Client: The target is the archaeal phosphomethylpyrimidine kinase / thiamin-phosphate synthase ThiN, possibly just one domain of it.

Target sequence: MKVSAFEVASRYVYPSLRRRLVQVLREKGLKQDEIAELLHITQSAVSRYLKKDRGALIDVEQFKDIDEKVKEIAEWVIEERPSEYEIHKSLVKLTLEMLGKGYVCNFHSLIDPTLNPKECNVCLELFS

Starting minibinder: MSESFELELSEEEVKKLLKKILKTIERVAKELGAKEVIINVQKVKGKESYVKLHGNQVNISIPGYPINVDVEDKEVARKIAEEVVKVMREAQ

Computed backbone of the complex, before any changes:
């Protein structure tokens, strides 16, 4: 194993969730500068998340339960205007949920071909 | 529970197996009265074939298609896993 679960979470899962959150906010009619303000990130970061050519991120929309939770976070962000740390906590919780449900195991094996997803139960055991 | 399989299937046969697995999941969930069944299907390059049961999660893989099932009840998950294993053994 050459790529740990922590690297997968930080480099792929968390950014994919943030990208989906940005997309959902955009779909709700918010402008890029409004999204940046609400999420406490730069407008250039928002623009980069909205471009589909930004590498091998996970398509979060395919996971219906996760996508519904991202939509709930989006509504909460609009209504309550939480701090950067509250948003971060919500995205970390959702990142760990994806790991604990086994949603990421085949993607992990794609980026680390030395990992055998039928033999690895680390995330299922730790985060479920 | 974890079970692995050796499947040598054409792309058309894999898609046929995928449909059969999805129908099996729906049938078992209906028979046991489950109301919240989350089924996620991906298309991801890979050759591994397996069924894994952990708690309420059934994680299935056939060549090119991971299938993740999350249900409300461990017994529903267990029954789904058992019936999907039978389907996969028949395809082997």
């Amino acid at each position: 194993m050459k790529v740990s679960a922590f690297e997968v979470a930080s480099r792929y899962v968390y950014p994919s969730l943030r990208r989906r959150l940005v997309q959902v906010l955009r779909e709700k009619g918010l402008k890029q500068d409004e999204i940046a303000e609400l999420l406490h990130i730069t407008q250039s970061a928002v623009s980069r998340y909205l471009k589909k050519d930004r590498g091998a991120l996970i398509d979060v929309e395919q996971f219906k339960d996760i996508d519904e939770k991202v939509k709930e976070i989006a509504e909460w962000v609009i209504e309550e205007r939480p701090s950067e740390y509250e948003i971060h906590k919500s995205l970390v919780k959702l990142t760990l949920e994806m790991l604990g449900k086994g949603y990421v195991c085949n993607f992990h094996s794609l980026i680390d071909p030395t990992l055998n997803p039928k033999e690895c139960n680390v995330c299922l055991e730790l985060f479920s | 529970m974890s079970e692995s399989f050796e499947l040598e299937l054409s792309e058309e046969e894999v898609k046929k197996l995928l449909k059969k697995i999805l129908k099996t999941i729906e049938r078992v969930a209906k028979e046991l009265g489950a109301k919240e069944v989350i089924i996620n299907v991906q298309k991801v390059k890979g050759k591994e074939s397996y069924v894994k049961l952990h708690g309420n999660q059934v994680n299935i893989s056939i060549p090119g298609y991971p299938i993740n099932v999350d249900v409300e009840d461990k017994e529903v998950a267990r029954k789904i896993a058992e019936e999907v294993v039978k389907v996969m053994r028949e395809a082997q």

Consultant: Every structure and binding outcome here is computed, and none is measured.

Client: The first trial is K45P+G46V, in a binder loop. Lys45 only grazes the target's Leu110, and Gly46 has no steady contact. Is this variant predicted to bind more tightly than the starting design?

Consultant: Yes, far more tightly in the model, so it becomes the reference. Pro45 rests on Leu110 and Val46 on the target's Asn106 and Leu110, although the binder's Glu48 loses its salt bridge to target Lys118. The pair probably covers a nonpolar patch and stiffens the loop, but I cannot divide the credit.

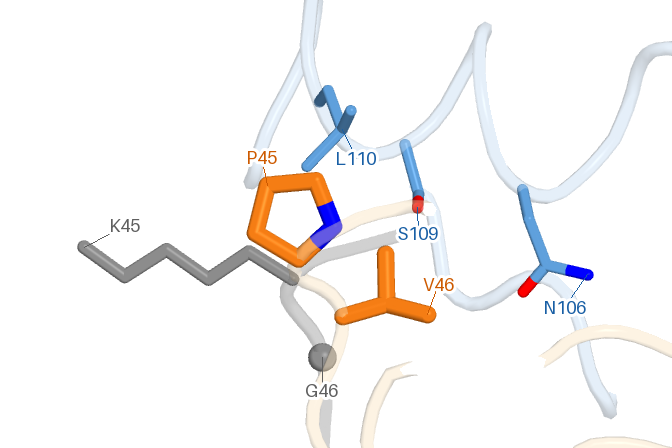
K45P+G46V beside target Asn106, Ser109 and Leu110, with old side chains gray, new ones orange and target residues blue. Dashes in these pictures mark polar contacts in a single prediction; the discussion ignores those that don't recur across predictions.

Client: Y50Q is in the binder's third strand, where Tyr50 hydrogen-bonds to the target's Asn106 and lies against its Pro117 and Lys118. Should this variant bind worse than the reference?

Consultant: Yes, it is expected to be far worse, and no reliable pose emerges. Glutamine can form hydrogen bonds, but it presumably lacks the reach and flat surface that let tyrosine serve all three partners.

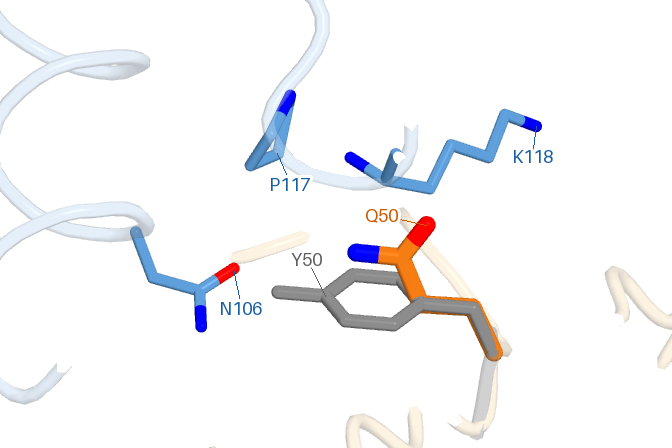
Y50Q overlaid on the reference pose, with target Asn106, Pro117 and Lys118.

Client: Gln42, in the binder's second strand, sits against the target's Phe63. How would you characterise the impact of Q42R on the bound state?

Consultant: The modelled bound state is greatly destabilised, and the binder's placement becomes uncertain. A longer, charged side chain may be hard to accommodate beside that aromatic ring.

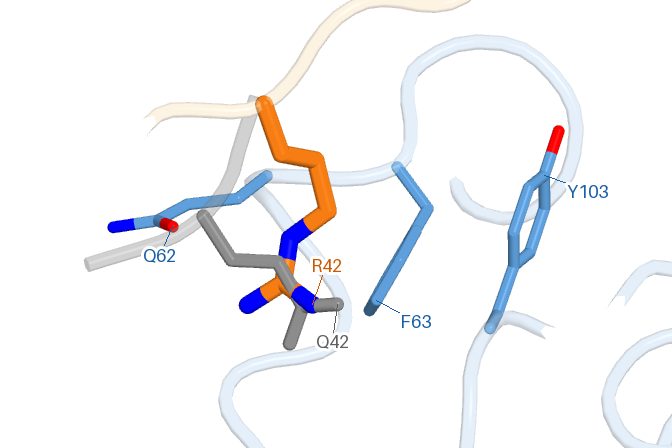
Q42R with target Gln62, Phe63 and Tyr103.

Client: In P45T+Y50I, the binder's Pro45 starts on target Leu110, and Tyr50 spans Asn106, Pro117 and Lys118. Is binding predicted to be tighter than for the reference?

Consultant: No, the prediction is much weaker binding, without a dependable pose. Threonine gives up proline's rigidity, and isoleucine has neither ring nor hydroxyl. Either could be responsible.

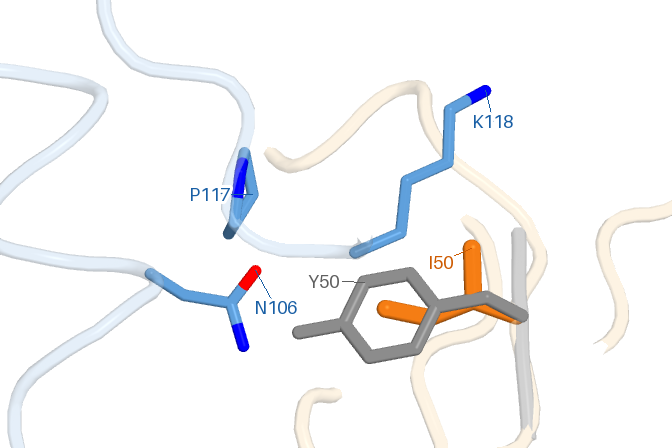
Y50I overlaid on the reference pose, with target Asn106, Pro117 and Lys118.

Client: Lys43, in the binder's second strand, only brushes the target's Gln62. Should K43N bind worse?

Consultant: Yes, far worse by prediction, with no clear docking position. So faint a contact does not explain that. Asparagine's low preference for strands is one possibility.

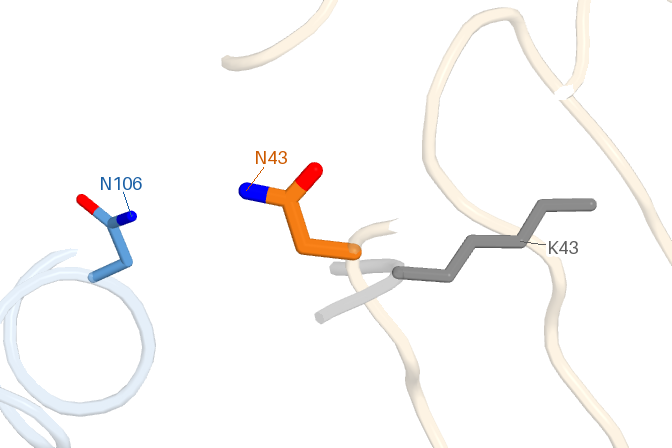
K43N with target Asn106.

Client: What does V41L+Y50F do to the bound state? The binder's Val41 hardly reaches target Gln62, while Tyr50 has its hydrogen bond to Asn106 and its packing on Pro117 and Lys118.

Consultant: The computed complex is strongly destabilised and has no trustworthy pose. Phenylalanine keeps the ring but drops the hydroxyl, which suggests the hydrogen bond matters. Leu41 might also disturb the second strand, so this is not a clean test.

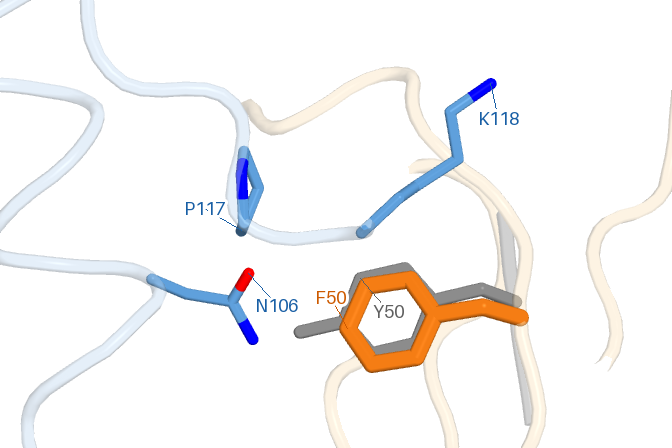
Y50F with target Asn106, Pro117 and Lys118.

Client: In the reference, the binder's loop residue Glu48 has no lasting target contact. Is E48P expected to bind more tightly?

Consultant: No, it is expected to bind far less tightly, and its pose is unresolved. The contacts offer no explanation. Proline may force an awkward backbone shape just ahead of Tyr50.

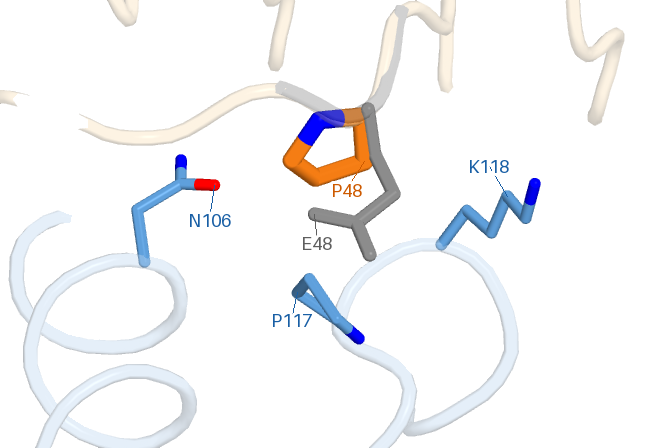
E48P overlaid on the reference pose, with target Asn106, Pro117 and Lys118.

Client: Y50H puts a different ring where the binder's tyrosine meets target Asn106, Pro117 and Lys118. Should it bind worse than the reference?

Consultant: Yes, much worse in the model, with no convincing placement. Histidine is aromatic and polar but shorter. Taken together, the variants here suggest a need for both a large ring and a hydrogen-bonding group at its tip.

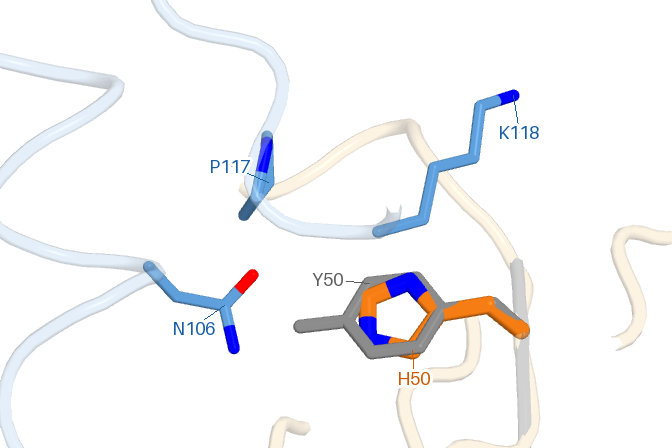
Y50H overlaid on the reference pose, with target Asn106, Pro117 and Lys118.

Client: The binder's Ser4, in the first strand, touches target Lys118, and its Gln42 touches Phe63. How does S4T+Q42S affect the bound state?

Consultant: It is predicted to be destabilised. Thr4 still meets Lys118, but Ser42 only skims Gln62 and Phe63. The binder's Val44 gains contact with Asn106, and its Glu48 with Pro117 and Lys118. Lost cover on Phe63 is the likelier cause, though Thr4 may contribute.

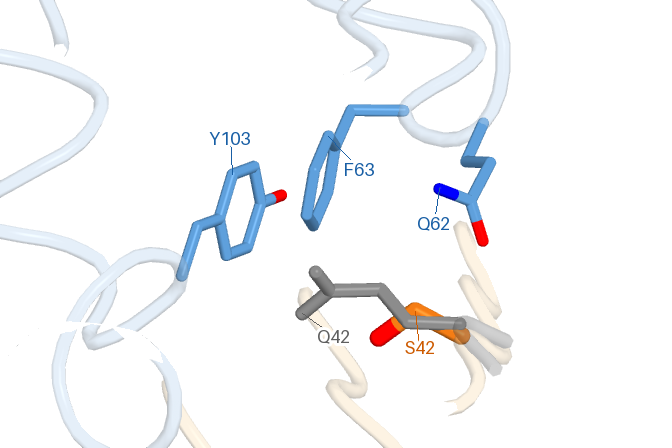
Q42S with target Gln62, Phe63 and Tyr103.

Client: The binder's Ile38, in the second strand, leans on target Asp65. Its Asp70, in the fifth, is also near Asp65 and forms a salt bridge with target Lys101. Is I38E+D70E modelled to bind more tightly?

Consultant: No, far less tightly by prediction, and the pose is in doubt. Glu38 adds a negative charge beside Asp65, while Glu70 lengthens an acid already near it. Repulsion is a plausible reason.

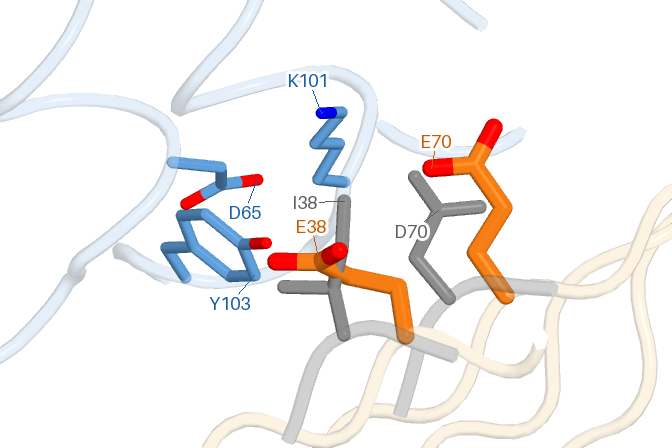
I38E+D70E with target Asp65, Lys101 and Tyr103.

Client: Should Q42M+Q57L+N59E bind worse? The binder's Gln42 lies on target Phe63. In its fourth strand, Gln57 lies on Lys101, and Asn59 lightly touches Lys101, Gly102 and Leu124.

Consultant: Yes, the prediction is far worse, with no settled pose. Two polar amides become nonpolar, and a charge arrives near Leu124, where it might be poorly solvated. I cannot single out one substitution.

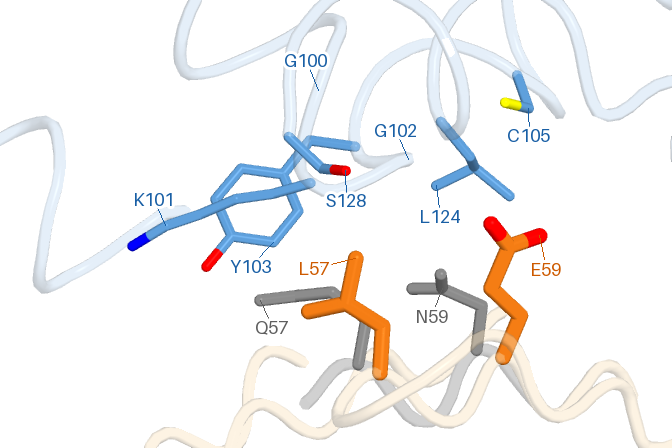
Q57L and N59E with target residues including Lys101, Gly102, Cys105 and Leu124.

Client: Q42W+N59M+D70N changes the binder's Gln42 on target Phe63, its Asn59 at the edge of Lys101, Gly102 and Leu124, and its Asp70, paired with Lys101 near Asp65. What happens to the bound state?

Consultant: It is destabilised in the model. Trp42 spreads across the target's Ile58, Gln62, Phe63 and Phe107, Met59 reaches Cys105, and Asn70 touches Lys101 without a salt bridge. The binder also gains hydrogen bonds from the Lys43 backbone to Gln62 and from Gln57 to the Gly100 backbone, plus His54 packing on Asn121. These additions do not account for the result. Tryptophan's bulk or the lost charge pair may outweigh them.

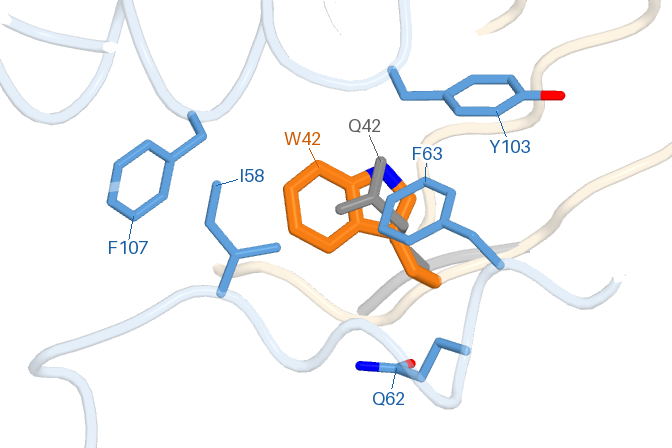
Q42W with target Ile58, Gln62, Phe63, Tyr103 and Phe107.

Client: Pro66, in the binder's fifth strand, rests against target Asn106. Is P66S predicted to bind more tightly?

Consultant: Yes, tighter binding is predicted, and this is the new reference. Ser66 hydrogen-bonds to Asn106, which proline's side chain cannot do. The binder's Gln42 now also touches Gln62, its Lys43 backbone bonds to that residue, and its His54 meets Asn121. A small polar partner seems to suit Asn106, and removing proline may also relax the strand.

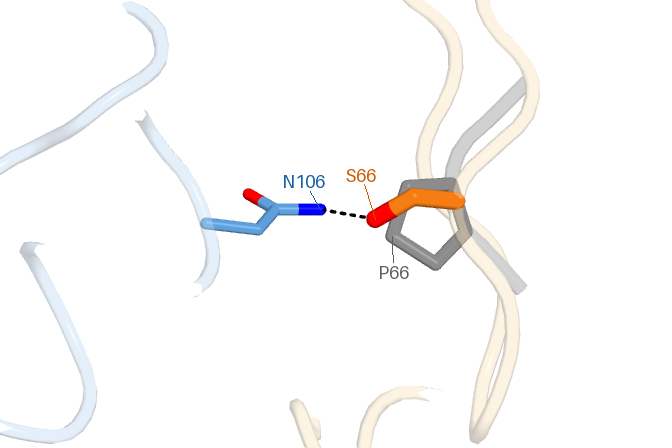
P66S with target Asn106.

Client: Ser61, in the binder's fourth strand, also hydrogen-bonds to target Asn106. Should S61F bind worse than this reference?

Consultant: Yes, it is expected to be far worse. Phe61 presses on Asn106 without the hydrogen bond. The binder's Tyr50 and Val46 lose their respective bond and packing to Asn106, and Val44 leaves Leu110. New links appear from the Pro45 backbone to Asn106, Lys47 to Leu110 and Glu48 to Lys118. The ring probably crowds the site and rearranges its neighbours.

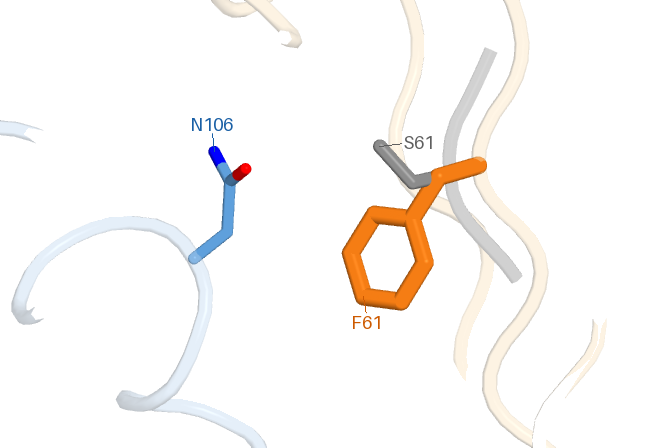
S61F with target Asn106.

Client: The binder's Ser2, in the first strand, just brushes target Lys118, and its Gln42 now covers Gln62 and Phe63. How would you describe the effect of S2E+Q42P on the bound state?

Consultant: The predicted state is heavily destabilised, with no credible pose. Proline removes both the glutamine side chain and a backbone hydrogen-bond donor within a strand. That makes it the likelier cause, although Glu2 is not tested alone.

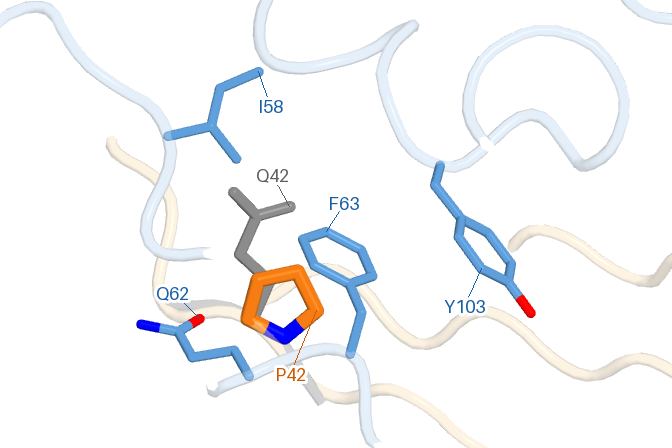
Q42P overlaid on the reference pose, with target Ile58, Gln62, Phe63 and Tyr103.

Client: The binder's Gln57 now lies against target Lys101 and Leu124. Is Q57L by itself predicted to bind more tightly?

Consultant: No, far less tightly in the model. Leu57 keeps Lys101 but loses Leu124. The binder's Val44, Val46 and His54 come away from Leu110, Asn106 and Asn121 respectively, while its Glu48 gains a hydrogen bond to Asn116. Such scattered changes suggest that leucine's shape shifts the way the binder sits.

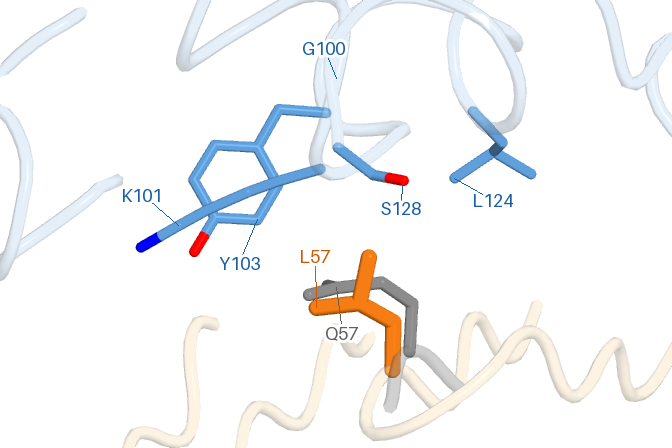
Q57L with target residues including Lys101 and Leu124.

Client: Val44, in the binder's loop, touches target Leu110. Should V44L bind worse?

Consultant: No, it should bind better according to the prediction, and it becomes the reference. Leu44 contacts Asn106 and Phe107 as well as Leu110, and the binder's Ser66 adds packing on Asn106. The longer side chain apparently fills this largely nonpolar helix surface well enough to offset two losses: Asn59's packing on target Gly102 and Ser61's hydrogen bond to Asn106.

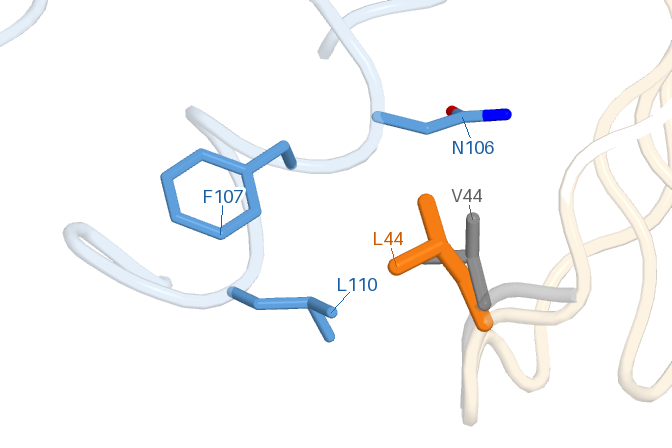
V44L with target Asn106, Phe107 and Leu110.

Client: What is the impact of Q57I+N59M+D70T on the bound state? The binder's Gln57 touches target Lys101 and Leu124, and its Asn59 grazes those two and Gly102. Its Asp70 packs and forms a salt bridge with Lys101, close to Asp65.

Consultant: The computed bound state is stabilised, so all three are kept. Ile57 lies on Lys101, Met59 packs against Cys105, and Thr70 only skims Lys101 and Tyr103. The binder's Val46 loses Leu110, and its His54 loses Glu125.

Methionine adds nonpolar contact, threonine removes a like charge near Asp65, and isoleucine and threonine both suit strands. Those effects may outweigh the lost salt bridge, but none is isolated. Met59 also appears in an earlier variant with weaker predicted binding, so its setting may matter.

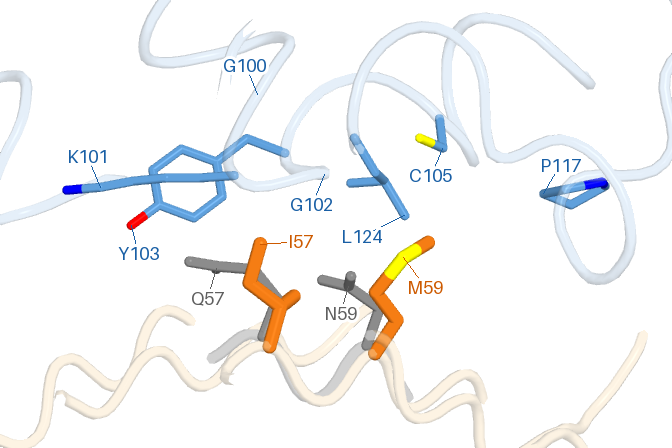
Q57I and N59M with target residues including Lys101, Gly102, Cys105 and Leu124.

Client: Which design is best overall?

Consultant: This last one, carrying V44L+K45P+G46V+Q57I+N59M+P66S+D70T. It is predicted to bind far better than the start, with a confidently modelled interface.

Final sequence: MSESFELELSEEEVKKLLKKILKTIERVAKELGAKEVIINVQKLPVKESYVKLHGNIVMISIPGYSINVTVEDKEVARKIAEEVVKVMREAQ

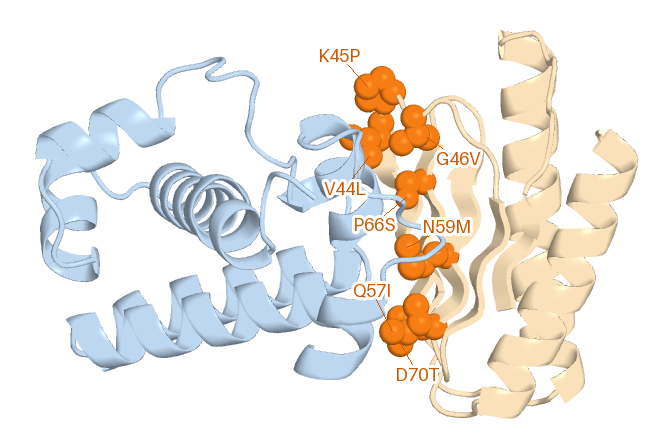
The whole final complex, with the target pale blue, the binder pale orange and side chains that differ from the start as orange spheres.

Client: So what does this target want from a binder?

Consultant: The predictions favor nonpolar loop residues, Leu44, Pro45 and Val46, over the target helix bearing Asn106, Phe107 and Leu110. They favor hydrogen-bonding partners for Asn106: a small serine at binder position 66, and tyrosine at 50, which also covers Pro117 and Lys118. Neutral, medium-sized Gln42 suits the target's Gln62 and Phe63. Ile57 on Lys101 and Met59 on Cys105 are favored as a set with uncharged Thr70.

Other binder residues support the modelled interface but are never varied. Asn40 hydrogen-bonds to the target's Lys64 backbone, Asp65 and Tyr103, and Lys52 to Asn121 and the backbone of Pro117 and Cys120. His54 packs on Asn121 and Leu124, and Asn68 on Tyr103.

The predictions argue against replacing the binder's Tyr50 or Gln42, and against a bulky ring at 61, asparagine at 43, proline at 48 or leucine at 57. More tentatively, they disfavor added negative charge near the target's Asp65.